# Mutating a minibinder against an Actinomycetes helix-turn-helix protein

The target is a helix-turn-helix protein from Actinomycetes, possibly a single domain of it.

Target sequence: MGWRSSDARRLGKTLRELRNDRGMSQEDLAHASGLTKNQMSLLERGRGSGPIATAGASNPRMETLAGIADALGMSMSELLAKADL

Starting binder sequence: DAAEVKALGFTEAEIKAEMRVFDALLFEKGVPFPGVKNPADYTFAEIMRAFLRNFYERVKKGLKPLTEIANQ

Here is the predicted structure of the unmutated complex.
Amino acid sequence: MGWRSSDARRLGKTLRELRNDRGMSQEDLAHASGLTKNQMSLLERGRGSGPIATAGASNPRMETLAGIADALGMSMSELLAKADL
Amino acid sequence: DAAEVKALGFTEAEIKAEMRVFDALLFEKGVPFPGVKNPADYTFAEIMRAFLRNFYERVKKGLKPLTEIANQ
Repeated sequence: MGWRSSDARRLGKTLRELRNDRGMSQEDLAHASGLTKNQMSLLERGRGSGPIATAGASNPRMETLAGIADALGMSMSELLAKADL
Repeated sequence: DAAEVKALGFTEAEIKAEMRVFDALLFEKGVPFPGVKNPADYTFAEIMRAFLRNFYERVKKGLKPLTEIANQ
């Protein structure tokens, strides 16, 4: 069980759901997490940054995920469990 | 790797449960694991790889799964 495109998309879907539950816009979560709006959009779609031909699936650093979890008021393990990861 | 852990008789659900305990110990409790340095700097793919290595080594040595330890 490696890191797959489907895993990245599932994480992104979960992030969207969790922020919506909290009444946050994509920009709100990005700013609270230290990301740009575009970086957050890519994460929610499961995409890496860069040209589409070379970007591949999102693969964030754990520091980034921790910052997002913190912005959502969750532990990282709670966030990952919600994403079935 | 994941194929090797599954060959030892673990389901994907069991492996995911084990990874969640590993992640909690590593990031929430600050428990060190051999070969894992500065875990916040790892990508998620790298953490999954480190987890699978640790889980495989524990099973190979006959150690209890982390899920059993966490449930004590």

All structures and outcomes here are computed predictions, plausible but not verified by measurement.

## Round 1: Y42L

Y42L is predicted to leave binding unchanged and is not kept. The binder's Tyr42 sits in a loop and makes a backbone-to-backbone hydrogen bond with target Met62. Leucine makes the same bond, probably because a main-chain contact asks little of the side chain.

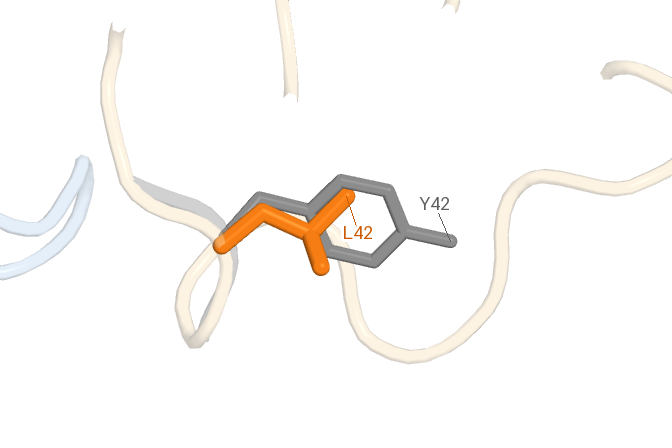
Y42L, with the old side chain gray and the new one orange; target residues, blue in the close-ups, are too distant to appear here. These views use one predicted model apiece and draw its polar contacts as dashes; the text goes by what most predictions agree on, which may be fewer bonds.

## Round 2: F44V

F44V, in the binder's third helix, is predicted to strengthen binding and gives a new running best. Phe44 lies against target Trp3, Met62, Leu65, Leu80 and Leu85. Valine keeps Trp3 and Met62, gives up the leucines in this model and adds Pro60, while its backbone still hydrogen-bonds to target Asn59 and Pro60.

Binder Asp23 also comes to rest against target Leu80. A smaller hydrophobic side chain may let the two proteins settle together better, even though it reaches less far.

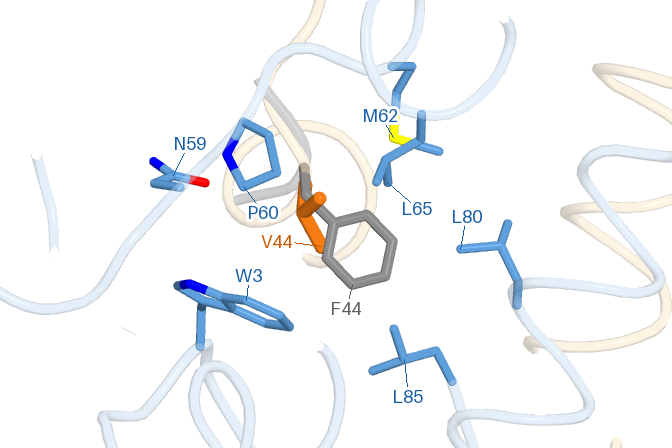
F44V among target Trp3, Asn59, Pro60, Met62 and the nearby leucines.

## Round 3: T43S

Predicted binding holds steady with T43S, so threonine stays. In the binder's loop, Thr43 both hydrogen-bonds to target Asn59 and leans on it. Serine retains the bond without the packing, and binder Lys16 gains packing against target Asp84. The threonine methyl group appears dispensable.

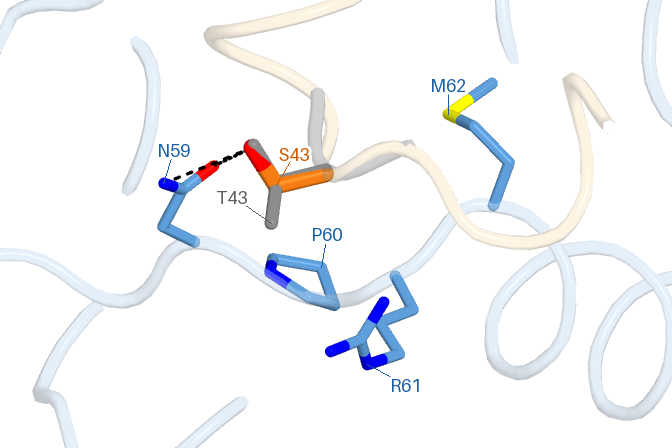
T43S beside target Asn59, Pro60, Arg61 and Met62.

## Round 4: A40Y

The loop mutation A40Y is predicted to strengthen binding and joins F44V in the running best. Binder Ala40 touches target Glu63 and shares a main-chain hydrogen bond with it. Tyrosine preserves both interactions and extends to Ala66 on the same target helix. The likely benefit is that the ring covers surface a methyl group cannot reach.

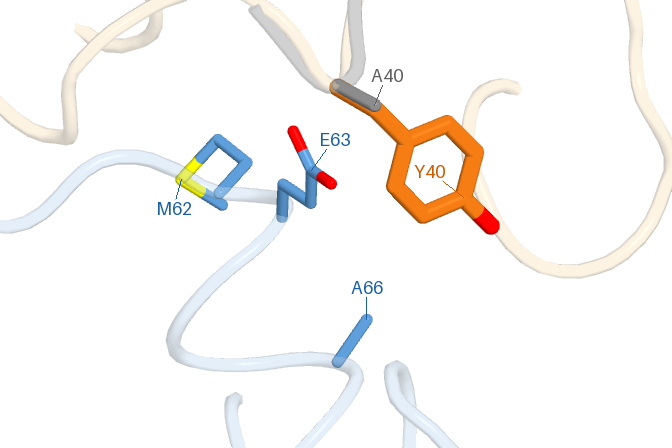
A40Y with target Met62, Glu63 and Ala66.

## Round 5: T43Q

T43Q makes no appreciable difference to predicted binding and is set aside. Where binder Thr43 contacts only target Asn59, glutamine bonds to that residue's backbone and stretches along Asn59, Pro60 and Arg61. Meanwhile, binder Lys16 loses its contact with target Met1. The longer reach brings no evident net benefit.

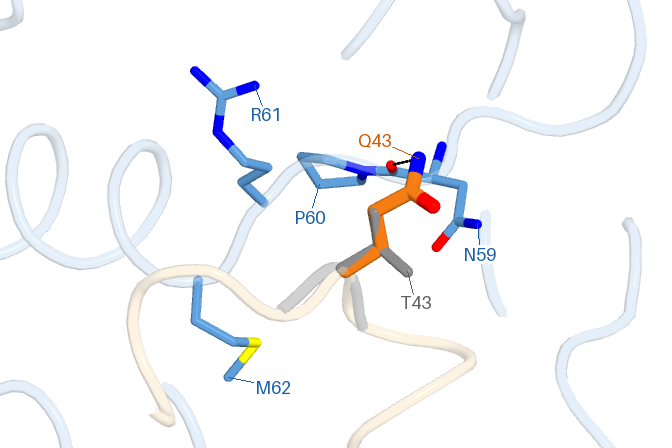
T43Q alongside target Asn59 through Met62.

## Round 6: A24D

With A24D, binding is predicted to stay much the same, and alanine is retained. Ala24, in the binder's second helix, only grazes target Ser77, whereas aspartate hydrogen-bonds to it. The new bond may merely repay the cost of drawing a carboxylate partly out of water.

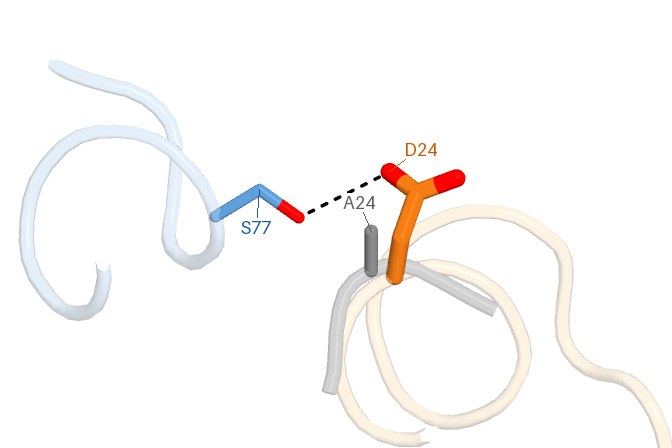
A24D next to target Ser77.

## Round 7: M48L

M48L is predicted to be neutral for binding and is not carried forward. From the binder's third helix, Met48 lies across target Met1, Gly2 and Trp3. The shorter, branched leucine holds only Gly2, suggesting that this position's other contacts with the target's N-terminus contribute little.

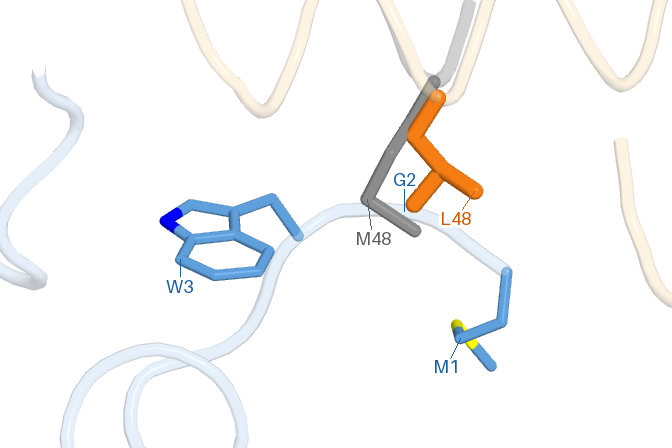
M48L near target Met1, Gly2 and Trp3.

## Round 8: M48F

M48F is predicted to weaken binding, so the running best keeps methionine. Phenylalanine maintains contact with target Gly2 and Trp3 but loses Met1. Elsewhere, binder Glu28 gains a hydrogen bond to target Ser75, and binder Val44 meets target Leu65.

These contacts do not explain the decline, since leucine also loses Met1 without penalty. The large, rigid ring may simply be harder to accommodate.

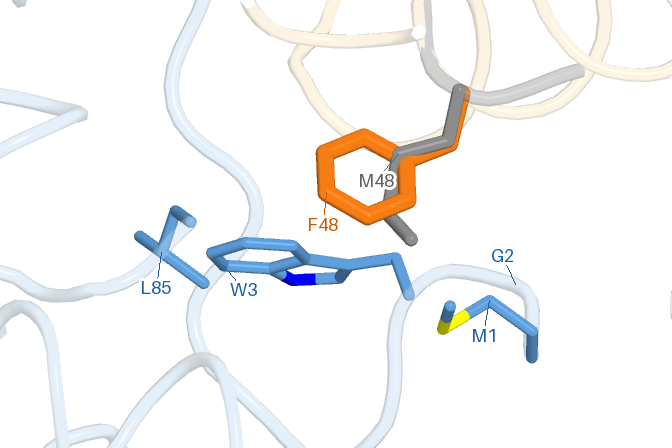
M48F with target Met1, Gly2, Trp3 and Leu85.

## Round 9: V44D

V44D is predicted to weaken binding severely and is discarded. In the running best, binder Val44 nestles among target Trp3, Pro60, Met62 and Leu85. The aspartate variant cannot be placed reliably on the target, so its contacts are unknown. Aspartate is close to valine in size, which points to burial of a charge in nonpolar surroundings as the likely problem.

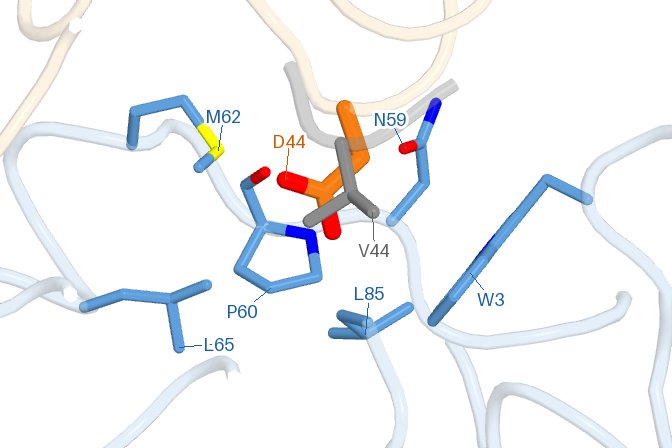
V44D superimposed on the earlier design's pose, amid target Trp3, Asn59, Pro60, Met62, Leu65 and Leu85.

## Round 10: A24Q

A24Q leaves predicted binding where it was and is not adopted. Like the binder's alanine, glutamine only brushes target Ser77. With aspartate also neutral, this looks like a tolerant position at the rim of the interface.

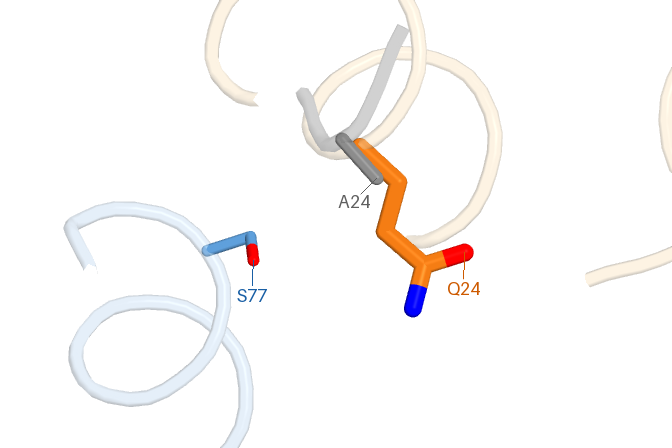
A24Q beside target Ser77.

## Round 11: R20V

Little change in binding is predicted for R20V, and arginine remains in the binder's second helix. In the running best, Arg20 rests against target Ala81; valine touches both Ala81 and Asp84. Binder Asp23 picks up target Leu85, but binder Lys16 loses its salt bridge to target Asp84. The added packing and lost ion pair may offset each other.

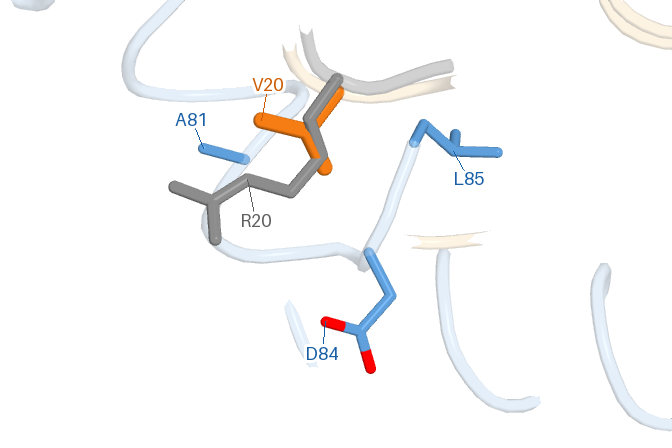
R20V with target Ala81, Asp84 and Leu85.

## Round 12: M48R

M48R is predicted neither to strengthen nor to weaken binding, and the running best stands. Methionine's packing against target Met1, Gly2 and Trp3 gives way to glancing contacts with Met1, Leu80 and Leu85, and binder Asp23 comes away from target Leu80. A charge is tolerated here, perhaps because the long side chain can keep its tip in water.

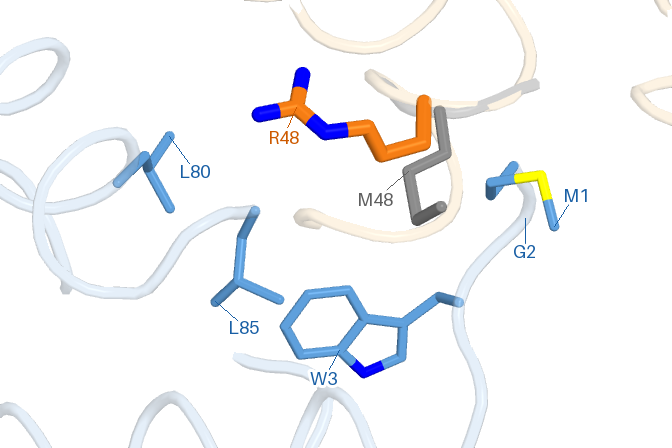
M48R near target Met1, Gly2, Trp3, Leu80 and Leu85.

## Round 13: A45E

Binding is predicted to be essentially unaffected by A45E, which is dropped. Ala45, early in the binder's third helix, touches target Trp3 and bonds through its backbone to target Asn59. Glutamate keeps both contacts and adds a side-chain hydrogen bond to Asn59. As with A24D, competition from water may leave the extra bond worth little.

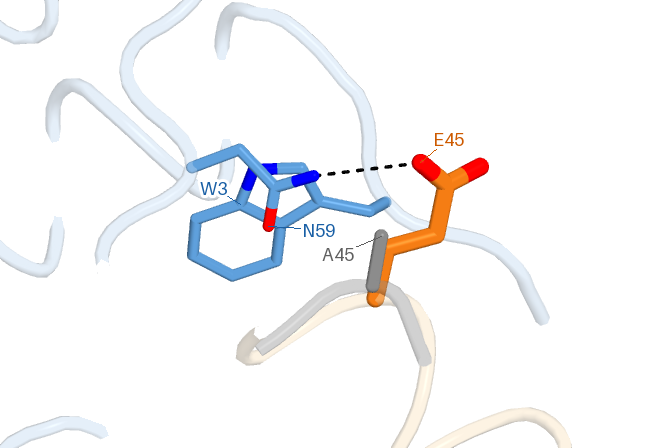
A45E beside target Trp3 and Asn59.

## Round 14: D23I

D23I is predicted to strengthen binding and enters the running best alongside F44V and A40Y. Asp23, in the binder's second helix, holds a charged side chain against target Leu80. Isoleucine contacts both Leu80 and Met76, plausibly a better chemical match for these hydrophobic residues.

The surroundings shift too. Binder Lys16 meets target Leu85, binder Arg20 bonds to that leucine's backbone, and binder Glu28 bonds to target Ser75. Packing is lost between binder Glu12 and target Met1, and between binder Glu28 and target Ser77. Some of the gain may therefore be indirect.

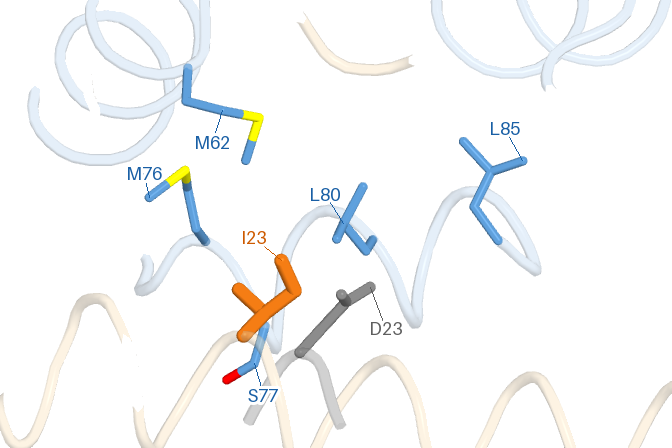
D23I among target Met62, Met76, Ser77, Leu80 and Leu85.

## Round 15: F27E

F27E, a turn farther along that helix, is predicted to weaken binding greatly and is rejected. Binder Phe27 spans target Met62 and Met76. Glutamate leaves Met62, lies against Ser75 and Met76, and hydrogen-bonds to the target backbone at Met76 and Ser77. Its binder neighbour Glu28 loses its bonds to target Ser75 and Ser77.

Binder Tyr40 now reaches both methionines and the backbone of binder Arg20 bonds to target Ser77, but these gains do not compensate. The mutation probably costs both the hydrophobic cover of the ring and the polar network beside it.

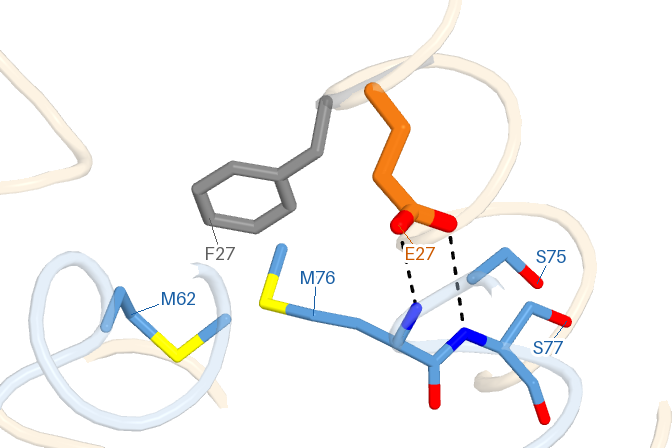
F27E with target Met62, Ser75, Met76 and Ser77.

## Round 16: M48H

Predicted binding is about level with M48H, so methionine stays. In the running best, binder Met48 contacts target Gly2 and Trp3. Histidine instead lies against Met1 and Gly2 and bonds to the Met1 backbone, while binder Glu12 regains target Met1. Rearranging these contacts again seems to matter little.

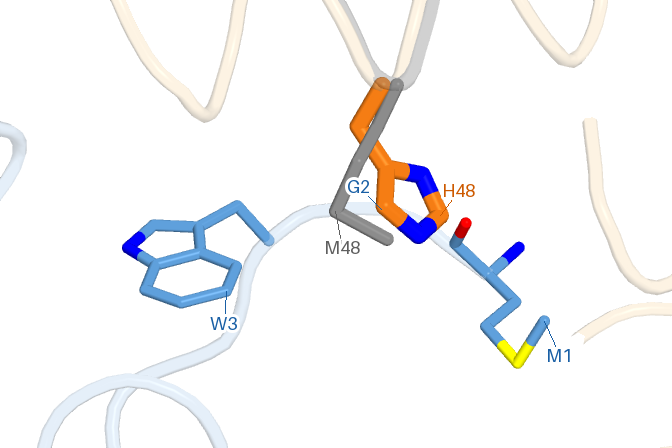
M48H near target Met1, Gly2 and Trp3.

## The design with D23I, A40Y and F44V

The overall best design carries these three mutations and is predicted to bind far more strongly than the starting binder, with a confidently modelled interface.

Final sequence: DAAEVKALGFTEAEIKAEMRVFIALLFEKGVPFPGVKNPYDYTVAEIMRAFLRNFYERVKKGLKPLTEIANQ

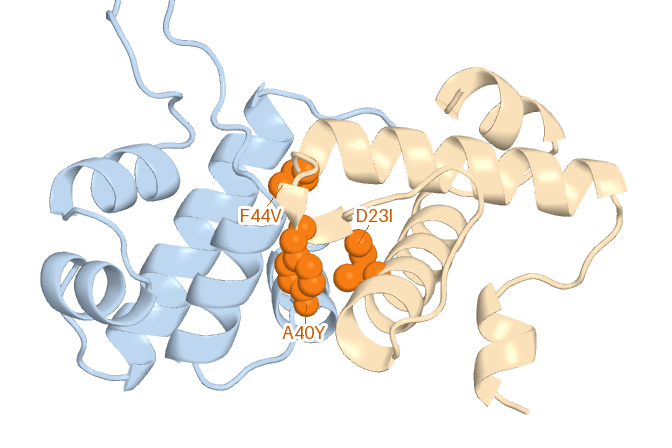
The whole final complex, with the target pale blue, the binder pale orange and the side chains from D23I, A40Y and F44V as orange spheres.

## What this target wants from a binder

The predictions favor nonpolar side chains of suitable size over the target's hydrophobic surface. At binder position 44, compact valine suits the site around target Trp3, Pro60 and Met62 better than phenylalanine. Position 23 prefers an aliphatic residue such as isoleucine against target Met76 and Leu80, position 27 a phenylalanine across target Met62 and Met76, and position 40 a larger residue such as tyrosine that reaches target Ala66.

Around this core, the favored design keeps main-chain hydrogen bonds from binder positions 40, 42, 44 and 45 to the target segment from Asn59 to Glu63. It also pairs binder Glu28 with target Ser75 and Ser77, and binder Lys16 with target Asp84, though neither position is tested directly.

The models argue against acidic residues at binder positions 23, 27 and 44, and against phenylalanine at the otherwise tolerant position 48. The substitutions tried at 20, 24, 42, 43 and 45 bring no predicted gain in binding, even when they add a hydrogen bond.